Scientist: The target is acyl-coenzyme A thioesterase THEM4: MSMHLDFYADLTGTVYAEFITNPYLQGYKGILHGGVTCALLDSAMTHCLFNLQIEGVTGEMNIKFIKPVPINSKIILKAALEKKYDPLYIIKSELYIEEILYASASAKFMRT

The starting nanobody, numbered sequentially, is: EVQLVESGGGLVQAGGSLRLSCVASGITLGNEALAWYRQPPGNERDWVATIWNRFTKYADSVKGRFTVSRDNAKNTLYLQMNSLEPEDTATYYCWDYDEEIWGQGTLVTVSS

Predicted structure:
């Protein structure tokens, strides 16, 4: 199983990626495994931090599972810096299908 | 109502030590990210130290001399300040990253 994501960033530092959920990633029938949703959201937040050229460690991630994420669906991942209080950074990430929010996460990162 | 109250400041000779306390009320400190800042006379507030979970980070000017810690049972953040220098003279503030609030400050004066 591979979750190779190609992220791109806009001028504000917000990062985006597309991903197509496949049946090998399901937990319950037809539904993306919750752990995969967490990994996608975390990957987006980590990449956002990387694009800001900040090395950091996550101390806490809060995830909200809003709607079950179906397999065989094109999702959009979005992550952005919410607050900057060097050495602490707050990053937010979101998972969309057709502009509808399905999951979100917020995490604190401490610059090493 | 969340409040932070600093104490422990005073006059100390260079080379001496002080321990500052910041007592929180209206909030349980368990998972809070917390910091010490200081404002030297006539200057802007400078970051001193941050603690979050097990992670600690210090400004270069205080590394090896200052230690941030907390006691969740007493709902208190501490700053142990050793080997004090006149340049450490400032009003010291605690900061809660989650609530985005400051304490009222405690004055530390280091005489030569």
């Amino acid at each position: 199983m591979s979750m190779h994501l190609d992220f791109y960033a806009d001028l504000t530092g917000t990062v985006y990626a597309e991903f197509i959920t496949n049946p090998y990633l399901q937990g319950y029938k037809g539904i993306l495994h919750g752990g995969v949703t967490c990994a996608l959201l975390d990957s987006a937040m980590t990449h956002c931090l990387f694009n800001l050229q900040i090395e950091g460690v996550t101390g806490e991630m809060n995830i909200k599972f809003i709607k079950p994420v179906p397999i065989n669906s094109k999702i959009i991942l979005k992550a952005a810096l919410e607050k900057k209080y060097d050495p602490l950074y707050i990053i937010k990430s979101e998972l969309y299908i057709e502009e509808i929010l399905y999951a979100s996460a917020s995490a604190k990162f401490m610059r090493t | 109502e969340v409040q932070l109250v600093e104490s422990g400041g005073g006059l100390v000779q260079a080379g001496g030590s002080l321990r500052l306390s910041c007592v929180a009320s209206g909030i349980t400190l368990g998972n809070e990210a917390l910091a010490w800042y200081r404002q030297p006379p006539g200057n802007e507030r400078d970051w001193v130290a941050t603690i979050w979970n097990r992670f600690t980070k210090y400004a270069d000017s205080v590394k090896g001399r200052f230690t941030v810690s907390r006691d969740n049972a007493k709902n208190t953040l501490y700053l142990q300040m050793n080997s004090l220098e006149p340049e450490d003279t400032a009003t010291y503030y605690c900061w809660d990253y989650d609530e985005e609030i400051w304490g009222q400050g405690t004055l530390v004066t280091v005489s030569s």

Colleague: All structures and binding changes here are computed, not observed.

Scientist: How do the binder mutations G30->R, K57->A and Y97->F alter the interaction?

Colleague: The predicted interaction is diminished, so we keep the start as the baseline. G30 has no steady contact, K57 in CDR2 lies against target P87 and R111, and Y97 in CDR3 against target Y85 and L88. The variant can't be placed reliably, and no single mutation can be blamed.

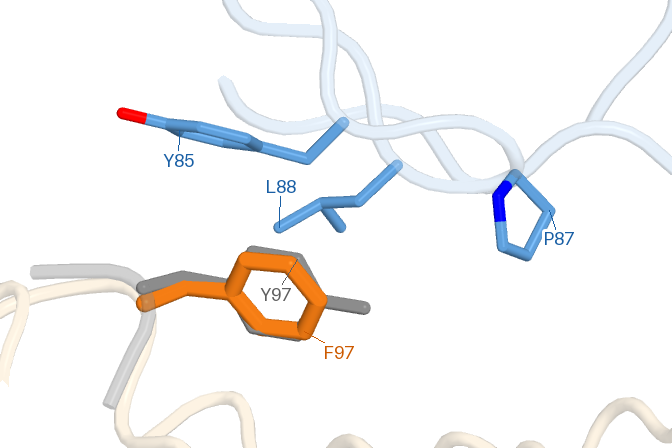
Y97->F near target Y85, P87 and L88, with the old side chain gray, the new one orange and target residues blue. Each close-up shows one of several predicted models, with close polar atoms joined by dashes; only those that persist from model to model count as bonds in the text.

Scientist: Does E32->D in CDR1 strengthen the binder's hold?

Colleague: Yes, predicted binding strengthens, and this becomes the baseline. Neither acid touches the target steadily, and binder W52 and E100 actually lose some packing, so the contacts don't explain the gain.

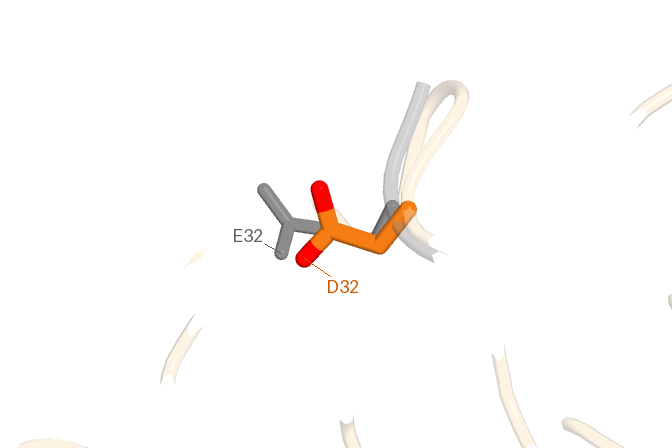
E32->D, with no target residue close enough to draw.

Scientist: Does F55->L in CDR2 strengthen or weaken the complex?

Colleague: Neither, in the prediction, so the baseline stands. Both side chains rest on target V57 and M110, suggesting that this greasy patch doesn't need a ring. Binder N31 gains a hydrogen bond to target E60, without evident benefit.

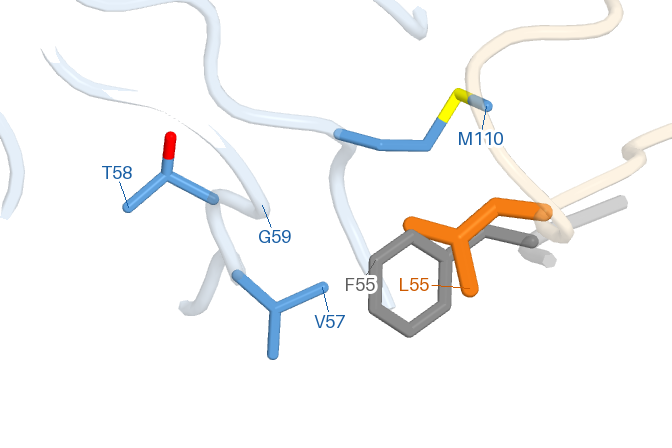
F55->L beside target V57 and M110.

Scientist: Does W52->T in CDR2 leave binding better or worse?

Colleague: Far worse, as modelled. The tryptophan covers target T58, L88, K108 and M110, while the threonine variant finds no dependable position. Threonine may be too short and polar for that largely nonpolar surface.

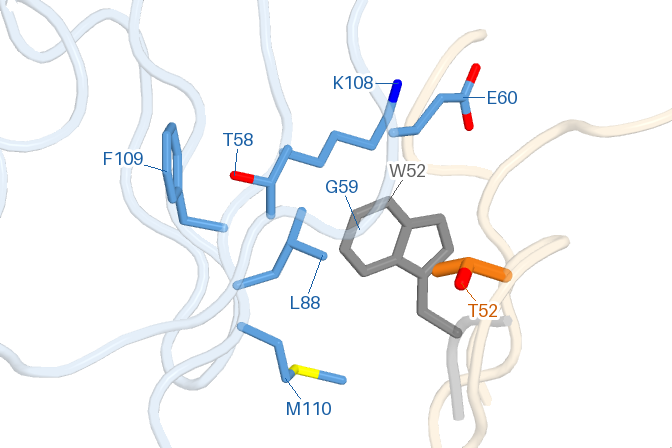
W52->T among target T58, L88, K108 and M110.

Scientist: With W52->L and K57->R, does the binder hold more tightly or more loosely?

Colleague: More tightly, by prediction, and both mutations enter the baseline. Leucine keeps the contacts with target L88, K108 and M110 and trades T58 for G59. Arginine stays on target P87, adds M110 and hydrogen-bonds to the backbone of R111, where lysine sat near a like charge. Either mutation could be responsible.

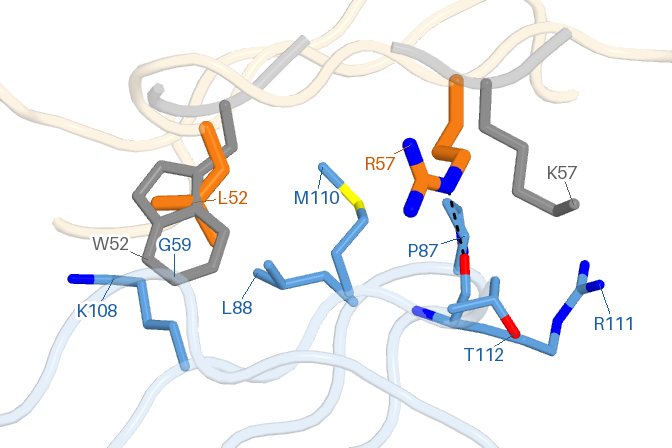
W52->L and K57->R with target G59, P87, L88, K108, M110 and R111.

Scientist: Is binding gained or reduced with N53->Q, F55->L and R57->K, all in CDR2?

Colleague: Gained, in the model, and all three carry forward. Asparagine hydrogen-bonds to the backbone of target G59, whereas the longer glutamine leans on G59 and bonds to E60. L55 keeps target V57 and M110 but loses G59. Lysine gives up the backbone bond and lies along target P87, M110 and R111, despite R111's positive charge. The credit can't be divided.

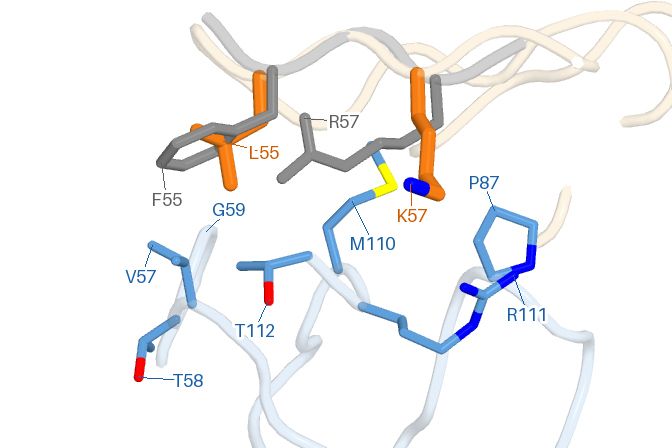
R57->K and F55->L near target V57, P87, M110 and R111.

Scientist: What do L52->P and Y97->R do to the interaction?

Colleague: They greatly diminish it in the prediction, leaving no trustworthy arrangement. Baseline L52 touches target G59, L88, K108, F109 and M110. Proline could distort its loop, and arginine puts a charge where Y97 meets target Y85 and L88. Either might do the damage.

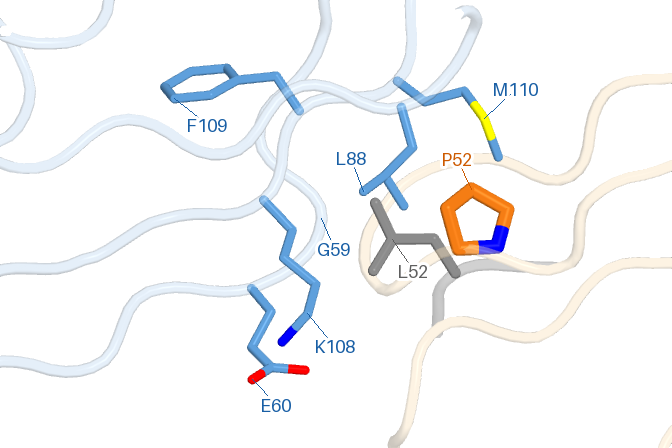
L52->P, laid onto the baseline's pose, near target L88, K108 and M110.

Scientist: Do T50->P, L52->F and L55->N strengthen the hold?

Colleague: No, predicted binding gets much weaker. P50 adds target P87 to threonine's M110 contact, and F52 trades target F109 for T58. But polar N55 leaves target V57 and M110, and binder Q53 and K57 lose their contacts with target E60 and R111. Uncovering the greasy patch is one plausible cause, and proline straining the backbone is another.

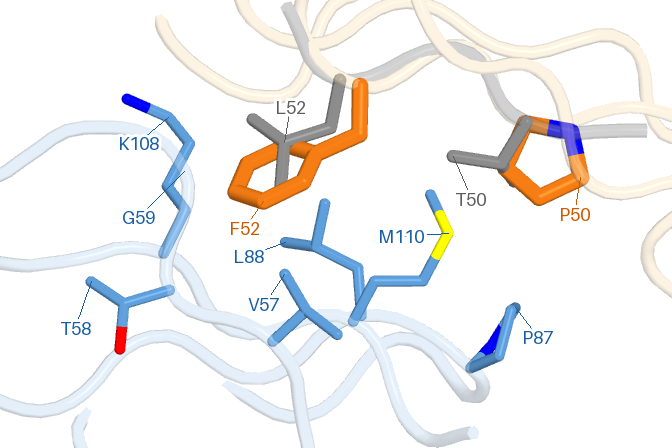
L52->F and T50->P near target T58, P87, L88 and M110.

Scientist: Does L52->S alone strengthen or weaken the complex?

Colleague: It weakens the computed complex sharply, and the binder's placement becomes uncertain. Small, polar serine probably can't replace leucine against target L88, M110 and the hydrocarbon stem of K108, which echoes the threonine result.

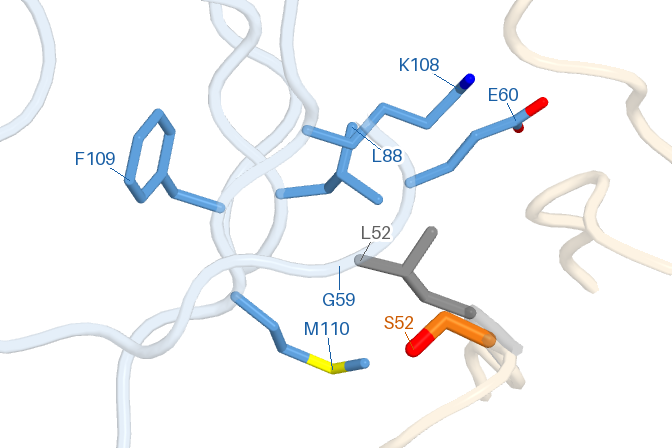
L52->S facing target L88, K108, F109 and M110.

Scientist: Is binding better or worse with L52->I and Y97->R?

Colleague: Much worse in the model, with no reliable fit. Isoleucine is as greasy as leucine but branches nearer the backbone, which might suit the site poorly. However, arginine again removes the ring from target Y85 and L88, so isoleucine can't be judged alone.

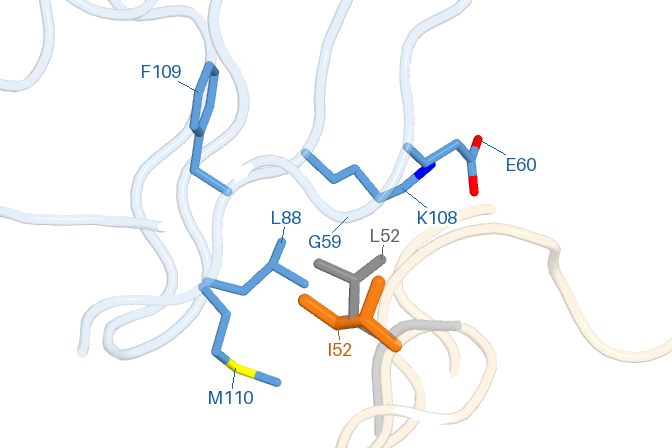
L52->I, laid onto the baseline's pose, near target L88, K108 and M110.

Scientist: Do T50->E, L55->T and K57->L make binding tighter or looser?

Colleague: Far looser, by prediction, and the variant has no settled position. All three original residues touch target M110. Burying an acid there could be costly, as could shortening L55 or losing lysine's reach along target R111, but this round can't separate them.

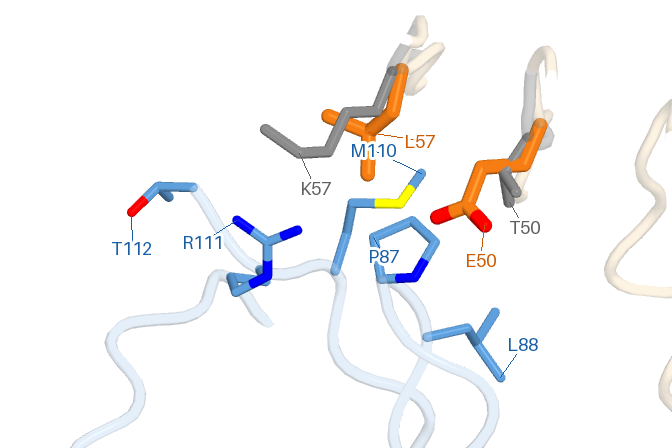
K57->L and T50->E, laid onto the baseline's pose, near target P87, M110 and R111.

Scientist: Is binding gained or reduced with Q53->N?

Colleague: Neither; predicted binding is about unchanged, and Q53 stays. The hydrogen bond moves from target E60 back to the backbone of G59, and binder A33 picks up target L88. Either amide seems to serve, so glutamine alone probably doesn't explain the earlier three-mutation gain.

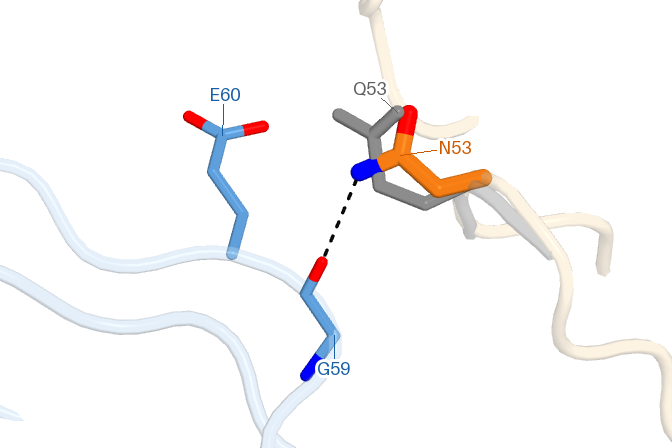
Q53->N beside target G59 and E60.

Scientist: How does D98->W in CDR3 alter the interaction?

Colleague: The modelled interaction is severely diminished. Aspartate forms a salt bridge with target K108, though it also sits near the like-charged E60. The tryptophan variant can't be positioned with confidence, perhaps from the lost charge, perhaps from the added bulk.

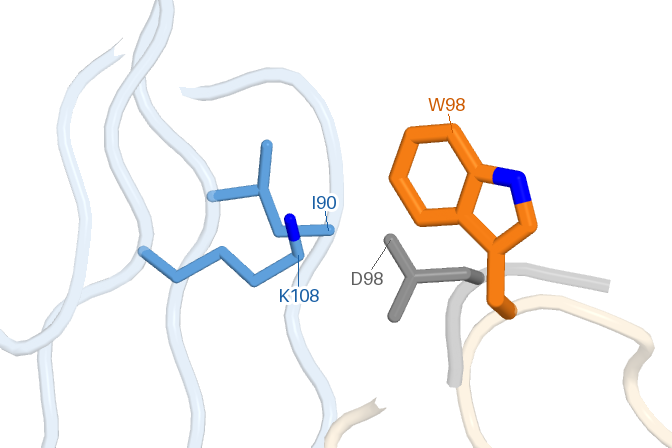
D98->W near target I90 and K108.

Scientist: Do T50->G and L52->V strengthen the hold?

Colleague: No, predicted binding is far weaker. Glycine only grazes target M110, and valine keeps target G59, K108 and M110 but loses L88 and F109. Binder K57 also leaves target R111. Shrinking both side chains probably underfills the interface, and glycine may loosen the backbone.

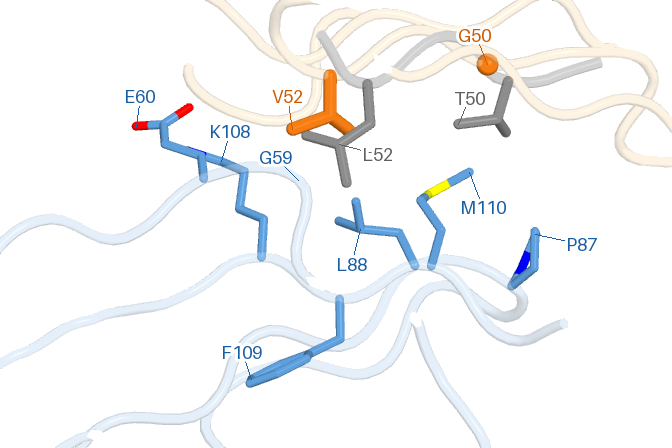
L52->V and T50->G near target L88, K108, F109 and M110.

Scientist: Do T28->D, Q53->N and T56->I strengthen or weaken the complex?

Colleague: Neither, as computed, so none is kept. Position 28 in CDR1 makes no steady contact either way, and position 56 only brushes target M110 with either side chain. N53 again swaps target E60 for the G59 backbone.

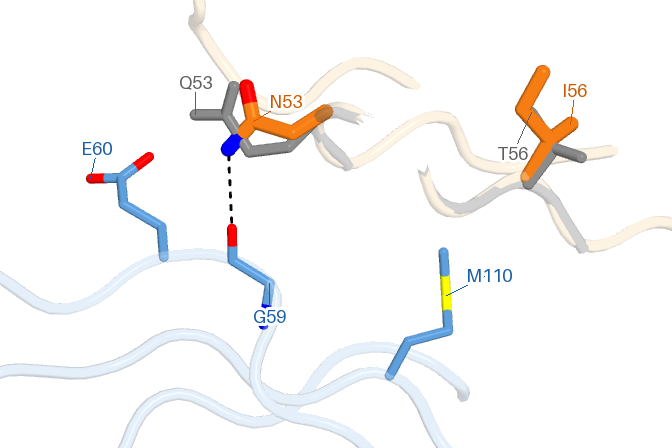
Q53->N and T56->I near target G59, E60 and M110.

Scientist: Does D98->N leave binding better or worse?

Colleague: Neither; predicted binding looks about equal, and D98 stays. Asparagine loses the salt bridge and hardly reaches target K108, but it also removes the like charge near target E60. Those effects may cancel, which makes bulk the likelier trouble with tryptophan.

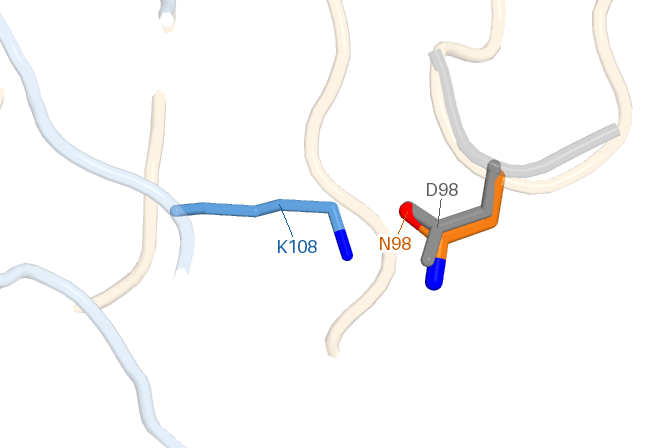
D98->N beside target K108.

Scientist: With L52->D and D98->Y, is binding tighter or looser?

Colleague: Much looser in the prediction, with no credible placement. Aspartate brings a charge to leucine's spot against target L88 and M110, while tyrosine replaces the salt bridge to target K108 with a large ring. Both resemble earlier costly mutations, but neither is isolated here.

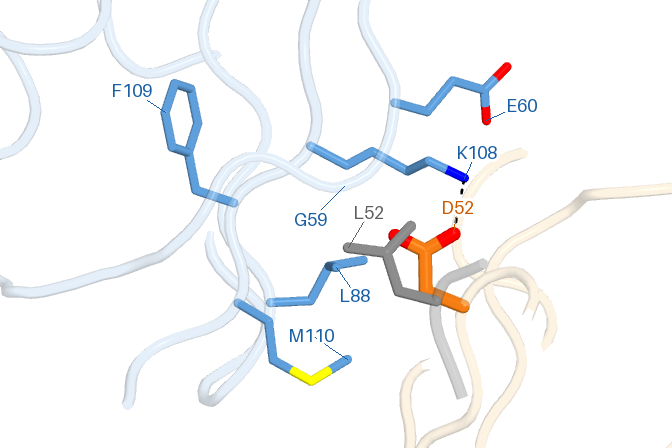
L52->D among target E60, L88, K108 and M110.

Scientist: Is binding gained or reduced with R54->Y in CDR2?

Colleague: Neither; it's about level in the model, and R54 stays. Arginine skims target V57 and T58, and tyrosine skims only V57, so this position seems peripheral.

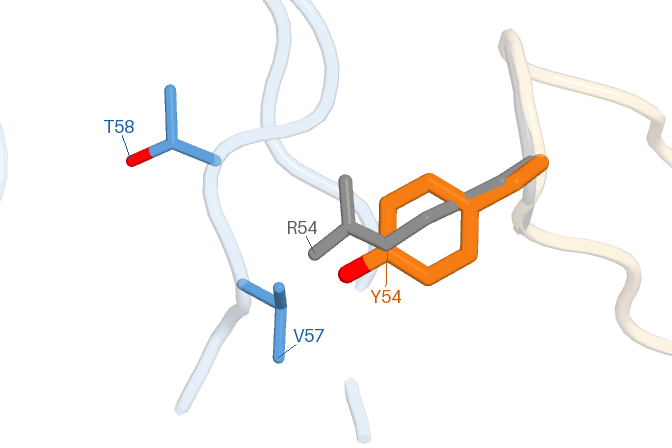
R54->Y near target V57 and T58.

Scientist: Which design comes out best overall?

Colleague: The baseline from round six: EVQLVESGGGLVQAGGSLRLSCVASGITLGNDALAWYRQPPGNERDWVATILQRLTKYADSVKGRFTVSRDNAKNTLYLQMNSLEPEDTATYYCWDYDEEIWGQGTLVTVSS

It carries E32->D, W52->L, N53->Q and F55->L, with position 57 back to lysine. It is predicted to bind far better than the start, though the modelled interface is only moderately certain.

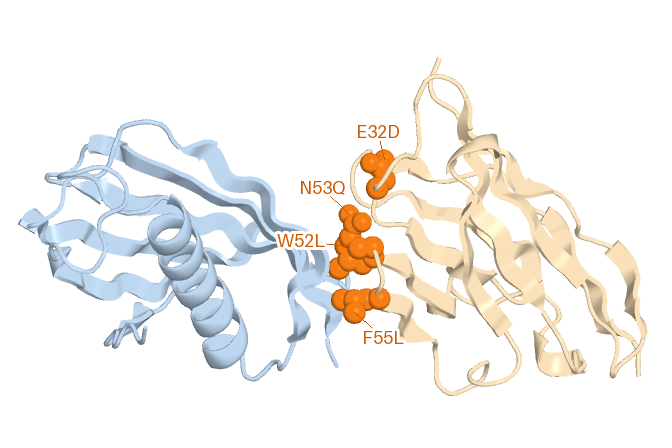
The final complex, with the target pale blue, the binder pale orange and side chains that differ from the start as orange spheres.

Scientist: So what does this target want from a binder?

Colleague: The predictions favor nonpolar cover over target V57, L88 and M110, supplied by CDR2. Binder position 52 needs a sizeable hydrophobic side chain, with leucine in the best design, and 55 takes leucine or phenylalanine. Position 53 accepts either amide for a hydrogen bond to target G59 or E60, and 57 takes lysine or arginine along target P87 and R111. Position 98 suits a compact aspartate or asparagine near target K108. Aspartate is favored over glutamate at 32, for no visible reason.

Binder W47 on target P87, T50 on target M110, W95 and Y97 on target Y85, and E100 paired with target K83 complete the interface, though none is mutated alone. The clearest things to avoid are small polar residues at 52 and tryptophan at 98. Replacing T50, putting polar residues at 55 and putting arginine at 97 also look risky, but that evidence comes only from combined mutations.